Client: The target is the protein component of ribonuclease P from Chloroflexota: MEKKFRLRKSKDFLQFRSGRKTYSDQLLRILFRFNCTSFSRVGFSVGKNVGNAVTRNRIKRRLREIVVLSDLLSSFQGDLIIIAKPNSGKSSFDDIRNSLISLVKRI

The starting minibinder is: SEDAAYVRALFRKYGVTGYDDEFFRRFVAAYRKLKAAGKTSLSDEEFVDLMQEVAQDADEFERAFLN

Consultant: All the structures and binding effects discussed here come from computation, and none has been measured in a laboratory.

Client: What happens with A58W and N67E in the binder?

Consultant: This variant is a poorer predicted binder than the starting design, which remains the baseline. A58, in helix 4, rests against target I83, and tryptophan extends that contact to L31, S45 and I81. The terminal E67 forms a salt bridge with target R20. However, binder D44 and Q52 lose hydrogen bonds to the target backbone, so the local gains may come at the cost of fit elsewhere.

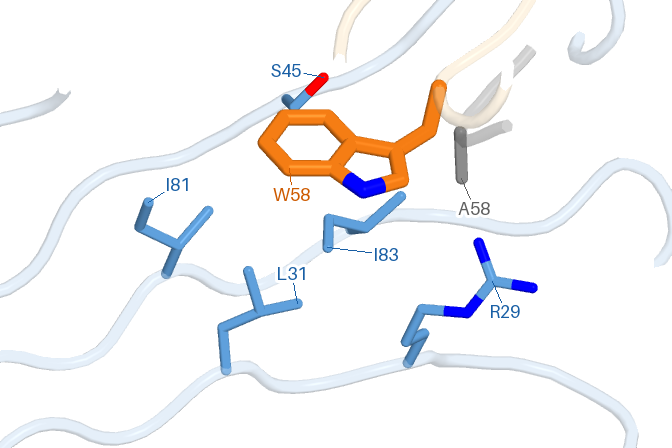
A58W near target L31, S45, I81 and I83, with the old side chain gray, the new one orange and target residues blue. Throughout, dashed lines are the polar contacts of just the one model drawn; a bond that most other predictions lack is treated as absent in the text.

Client: What about E45W?

Consultant: It is predicted to diminish binding sharply. E45, in helix 3, lies against target R8 and forms a salt bridge with it. With tryptophan there, no reliable bound arrangement emerges. An aromatic ring can stack on arginine, but here it apparently cannot replace the negative charge.

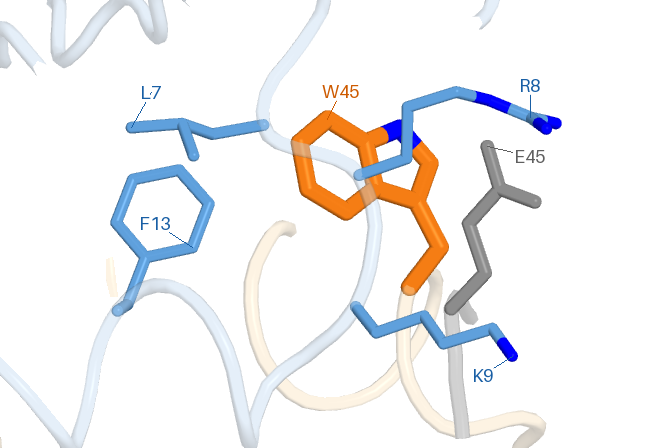
E45W with target L7, R8, K9 and F13.

Client: And L66V?

Consultant: That is predicted to be very harmful. L66, near the binder's C-terminus, nestles against target F13 and F16 while its backbone hydrogen-bonds to R20. The valine variant cannot be placed with confidence. Valine is also hydrophobic, but it is shorter and may not reach those rings.

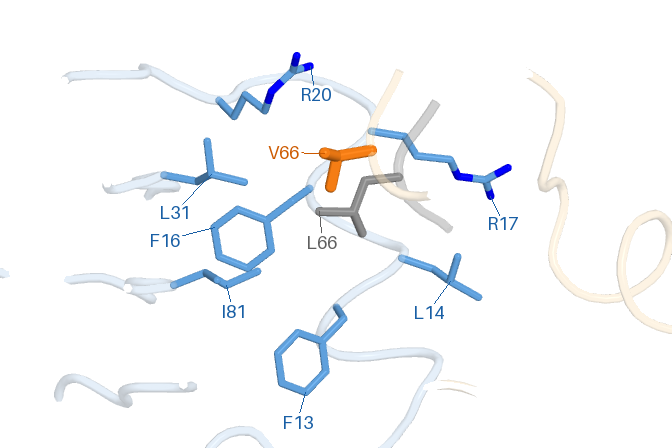
L66V with target F13, F16, R17 and R20.

Client: How does V48N fare?

Consultant: It is predicted to boost binding and becomes the baseline. V48, in helix 3, touches target S10 and F13. Asparagine keeps both contacts, adds K9 and hydrogen-bonds to the backbone of R8, while its own backbone bonds to S10. Binder F61 also gains contact with target F13. The likely lesson is that exposed target backbone offers a small amide a partner that valine's side chain cannot use.

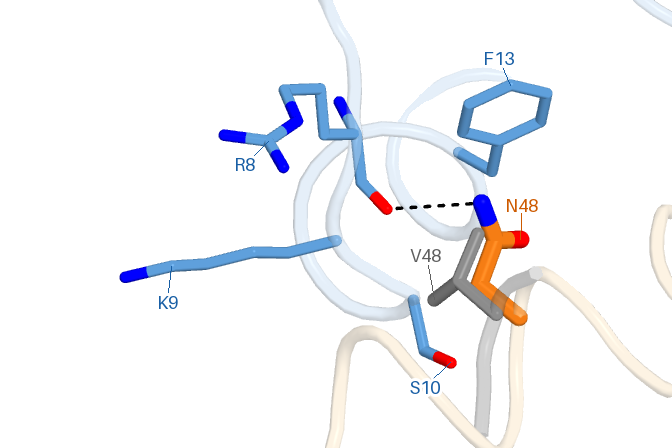
V48N with target R8, K9, S10 and F13.

Client: Suppose E45Q and A55G go in together.

Consultant: The variant is far inferior by the score, and its position on the target is uncertain. Glutamine removes the charge that pairs with target R8. A55, in the loop after helix 3, makes a backbone-to-backbone hydrogen bond with target K48, and glycine may loosen that loop. Either mutation could be responsible.

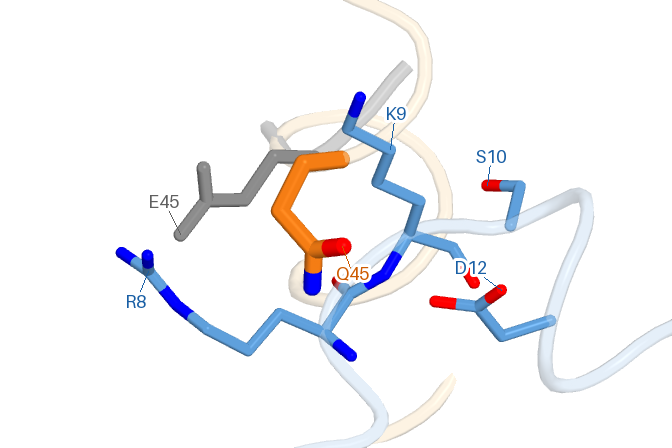
E45Q with target R8, K9, S10 and D12, the variant overlaid on the baseline pose.

Client: What does Q56Y do?

Consultant: It is predicted to be harmless but no real help, so Q56 stays. This loop residue hydrogen-bonds through its backbone to target N49. Tyrosine keeps the backbone pairing, extends it to K48 and lays its side chain against both residues. The position accepts a ring, although the extra contacts bring no clear advantage.

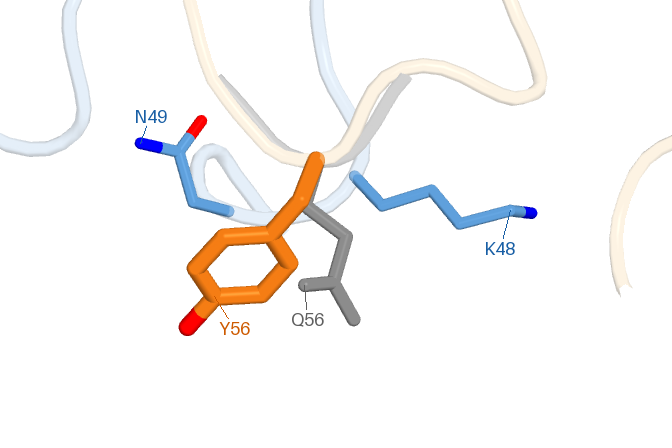
Q56Y with target K48 and N49.

Client: What if N48V is combined with A55D?

Consultant: That variant is predicted to bind much more weakly, with no dependable pose. Returning to valine gives up the side-chain hydrogen bond to target R8, while aspartate puts a charge in the loop that pairs with target K48. The starting design docks with valine, which casts suspicion on A55D, though the two mutations are not separated here.

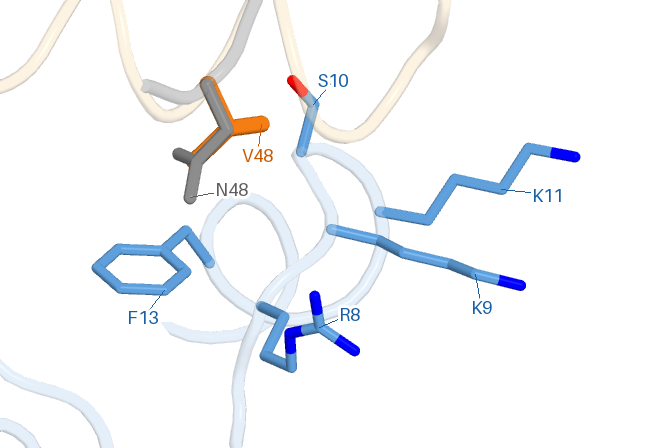
N48V with target R8, K9, S10 and F13, the variant overlaid on the baseline pose.

Client: How about D57E, A58V and E62Q?

Consultant: Together they are predicted to be very harmful, and no clear docking is found. D57 only grazes target N49, but A58 sits against target R29 and I83, and E62, in helix 4, forms salt bridges with R20 and R29. Neutralizing E62 is a plausible cause, as is crowding from the branched valine.

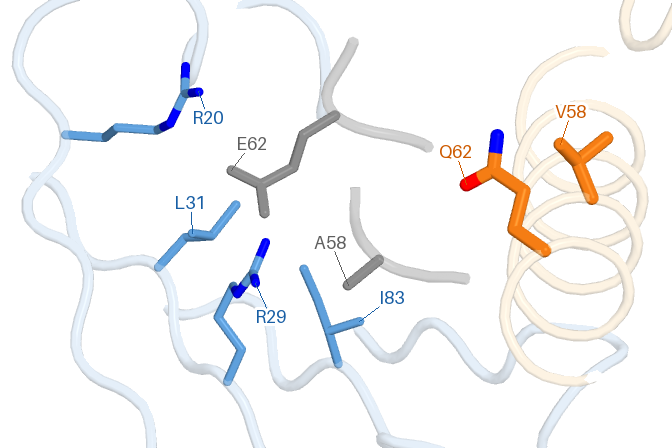
E62Q and A58V with target R20, R29, L31 and I83, the variant overlaid on the baseline pose.

Client: And N48V with Q52E and F65I?

Consultant: This is a much poorer predicted binder, without a trustworthy pose. Besides giving up the N48 amide, it puts a charge on Q52, which lies against target F13 and S45. It also removes the ring of F65, which contacts target S10, F13 and L14 from helix 4. The blame cannot be assigned to one mutation.

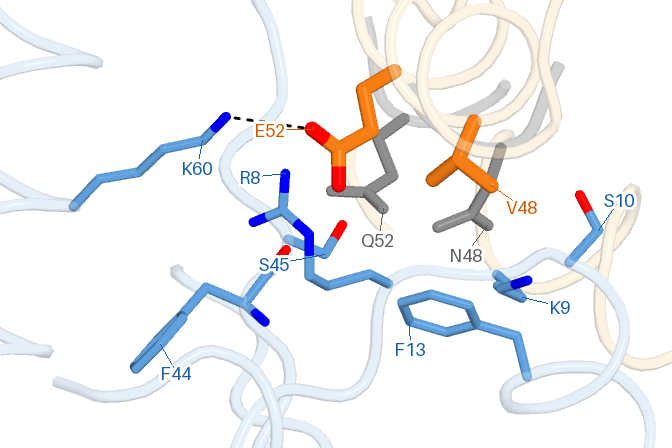
N48V and Q52E with target R8, S10, F13, F44 and S45.

Client: What comes of D44Y, F47N and Q52L, all in helix 3?

Consultant: They are predicted to diminish binding greatly, leaving the complex ill-defined. D44 hydrogen-bonds to the backbone of target S10 and K11 at the start of a helix, a setting well suited to aspartate and probably less so to tyrosine. F47 hardly meets the target but may support the binder's fold, and leucine removes Q52's polar tip. Any of these could contribute.

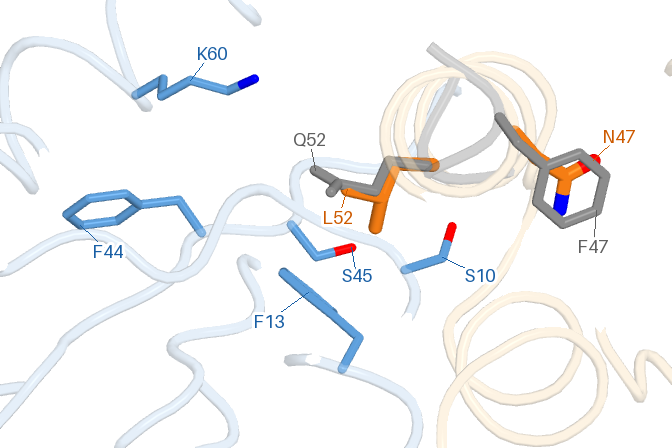
Q52L and F47N with target S10, F13, F44 and S45, the variant overlaid on the baseline pose.

Client: What about A55E alone?

Consultant: It is far inferior by the score, and the binder has no convincing placement. A55's contact with target K48 is through the backbone, which glutamate could in principle preserve, so the contacts do not explain this. Perhaps the loop needs alanine to hold its shape, which would also fit the variants containing glycine or aspartate there.

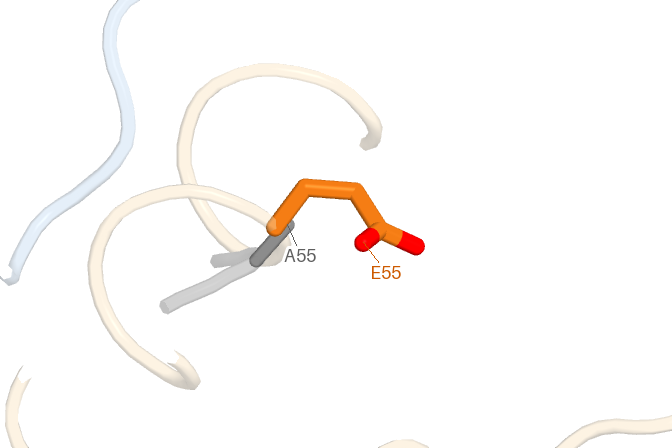
A55E, the variant overlaid on the baseline pose, with no target residue close enough to draw.

Client: How does F65T turn out?

Consultant: The variant is predicted to bind far more weakly and finds no settled pose. F65 covers target S10, F13 and L14, and its backbone hydrogen-bonds to R17. Small, polar threonine probably leaves much of that largely hydrophobic patch uncovered.

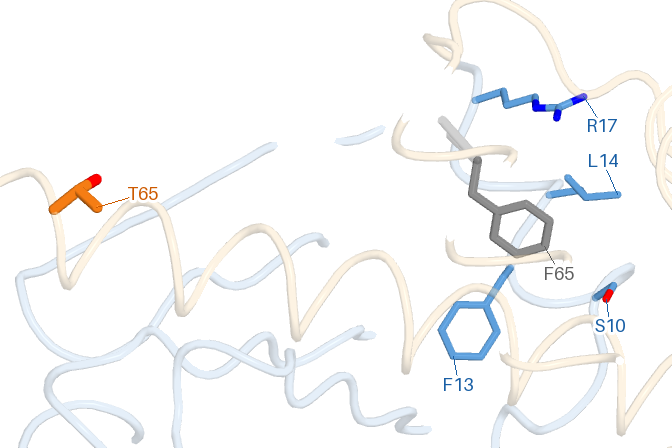
F65T with target S10, F13, L14 and R17, the variant overlaid on the baseline pose.

Client: And Q56W with A64V?

Consultant: The pair is predicted to be helpful, and both mutations enter the baseline. W56 lies against target K48 and N49 and pairs with the backbone of each, where glutamine bonded only to N49. Position 64, in helix 4, has no lasting target contact before or after. Since tyrosine made the same contacts without a gain, the benefit could come from the larger ring, from an effect of V64 within the binder, or from both.

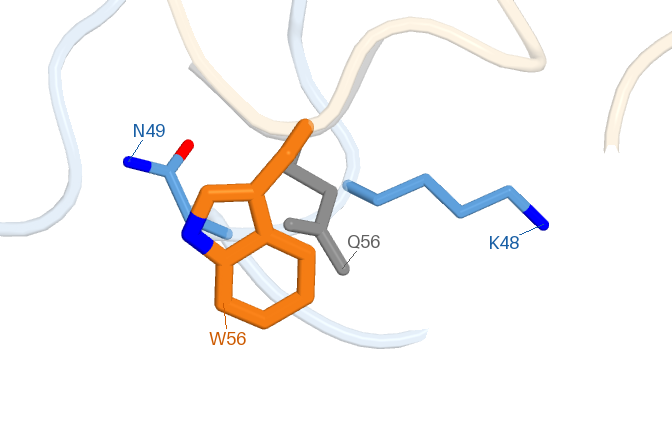
Q56W with target K48 and N49.

Client: What do Q52W and N67Q do?

Consultant: They are predicted to diminish binding substantially. Position 52 trades target F13 for I81 and I83 while keeping S45, and position 67 still only brushes R17. Meanwhile, binder F61 loses target F13 and binder F65 loses target S10. The bulky tryptophan may be disturbing the neighboring aromatic contacts, though it is not tested alone.

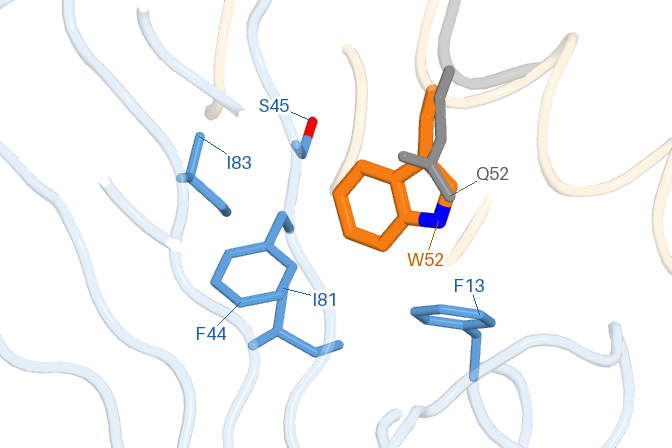
Q52W with target F13, F44, S45, I81 and I83.

Client: What about E22D, L34A and F65W?

Consultant: This variant is a better predicted binder, so all three are carried forward. W65 keeps phenylalanine's contacts with target S10, F13 and L14 and its backbone bond to R17. Binder N67 gains a backbone bond to target R17, and binder F61 reaches S45, although binder Y14 loses target L14. A broader ring may cover the patch better. Positions 22 and 34, in helix 2, make no persistent target contact but could act through the fold, so W65 cannot take sole credit.

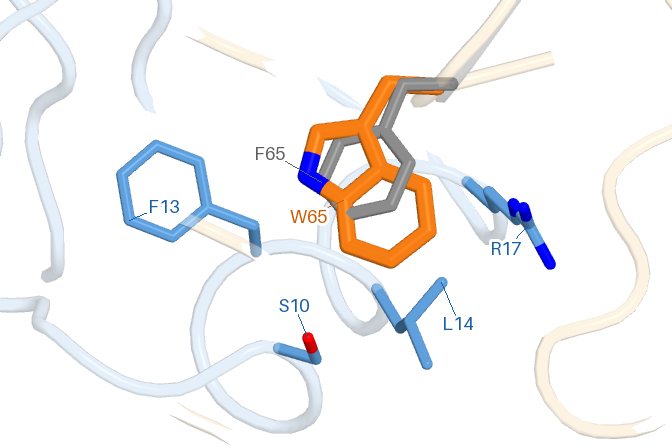
F65W with target S10, F13, L14 and R17.

Client: How do D44F and L66F fare?

Consultant: They are far inferior by the score. F66 keeps target F13 and F16 and adds R17, L31 and I81, while F44 spreads across R8, K9, S10 and F13. But all of D44's hydrogen bonds to target S10 and K11 disappear, as does binder N48's bond to R8. The added hydrophobic contact seems not to repay the loss of that polar network.

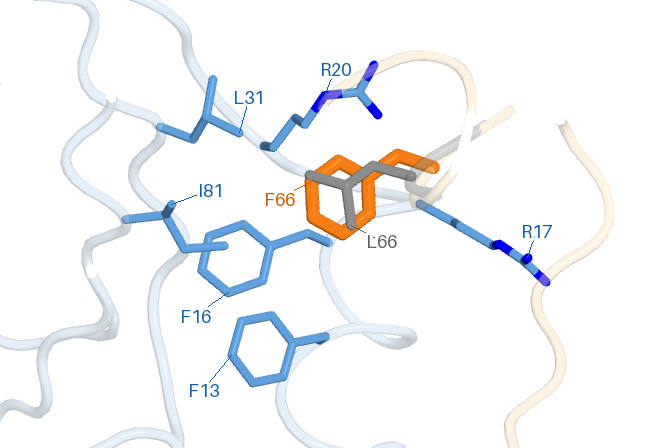
L66F with target F13, F16, R17, L31 and I81.

Client: And E53V, A55N and D59E?

Consultant: The combination is predicted to be very harmful. Position 53 stays at the fringe of the interface, and N55 keeps the backbone bond to target K48. D59's salt bridge with target R29, however, dwindles to a glancing contact with glutamate, suggesting that length matters as well as charge. Replacing A55 may also contribute, despite the surviving bond.

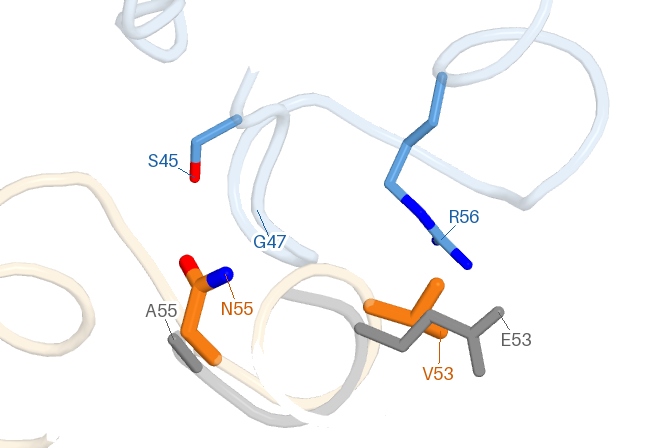
A55N and E53V with target S45, G47 and R56.

Client: What happens with A58E and E62F?

Consultant: The variant is predicted to bind much more weakly, and its docking is unresolved. Phenylalanine cannot make E62's salt bridges with target R20 and R29. Glutamate at 58 supplies a charge nearby, but puts it beside hydrophobic target I83. Both changes are plausible liabilities.

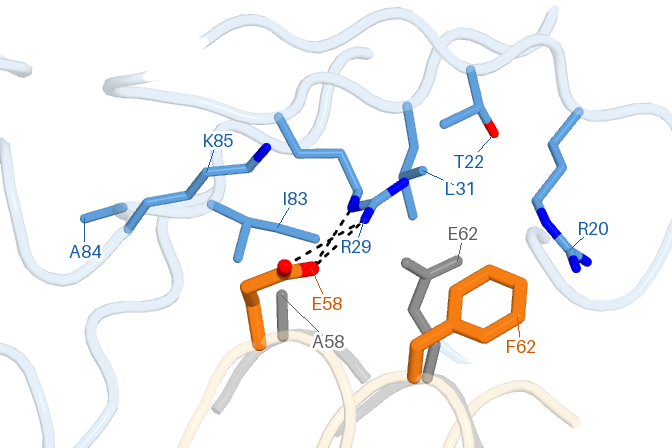
E62F and A58E with target R20, R29, L31 and I83.

Client: What about F47L?

Consultant: It is predicted to leave binding about the same, and the baseline keeps F47. Either side chain only skims target S10. Binder Y14 regains target L14, while binder N67 loses its bond to R17. This peripheral position appears to tolerate another hydrophobic residue.

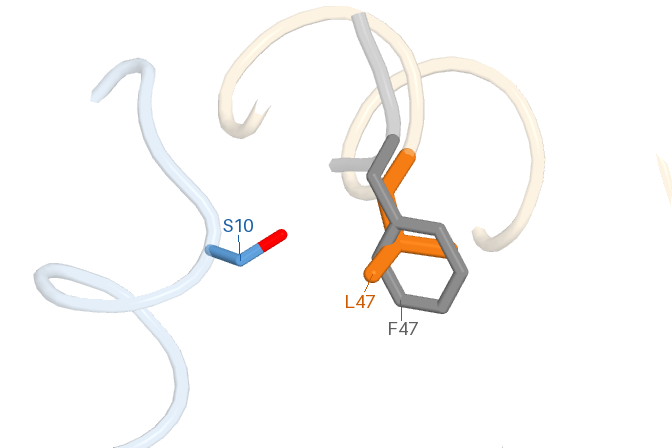
F47L with target S10.

Client: Which design is best overall?

Consultant: The one carrying E22D, L34A, V48N, Q56W, A64V and F65W. It is far superior to the start by the score, and its interface is modelled with confidence: SEDAAYVRALFRKYGVTGYDDDFFRRFVAAYRKAKAAGKTSLSDEEFNDLMQEVAWDADEFERVWLN

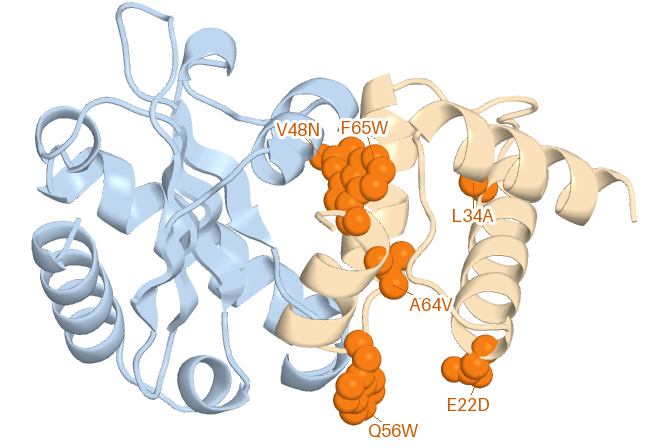
The final complex, with the target pale blue, the binder pale orange and side chains that differ from the start as orange spheres.

Client: So what does this target want from a binder?

Consultant: The predictions favor a hydrophobic center flanked by well-placed polar groups. Target F13, L14 and F16 are covered by binder F61, a large aromatic at 65 and leucine at 66. Along target R8 to K11, they favor short hydrogen-bonding side chains, binder D44 and N48. Acidic residues meet the target's arginines: E45 pairs with R8, D59 with R29, and E62 with both R20 and R29. The binder loop pairs with the backbone of target K48 and N49, with alanine favored at 55 and room for an aromatic at 56.

The predictions argue against shrinking 65 or 66, removing those acids or replacing A55. Variants with bulky rings at 44, 52 or 58 also fare poorly, though each carries other mutations. Added contacts do not appear to pay when existing hydrogen bonds or aromatic contacts are lost in exchange.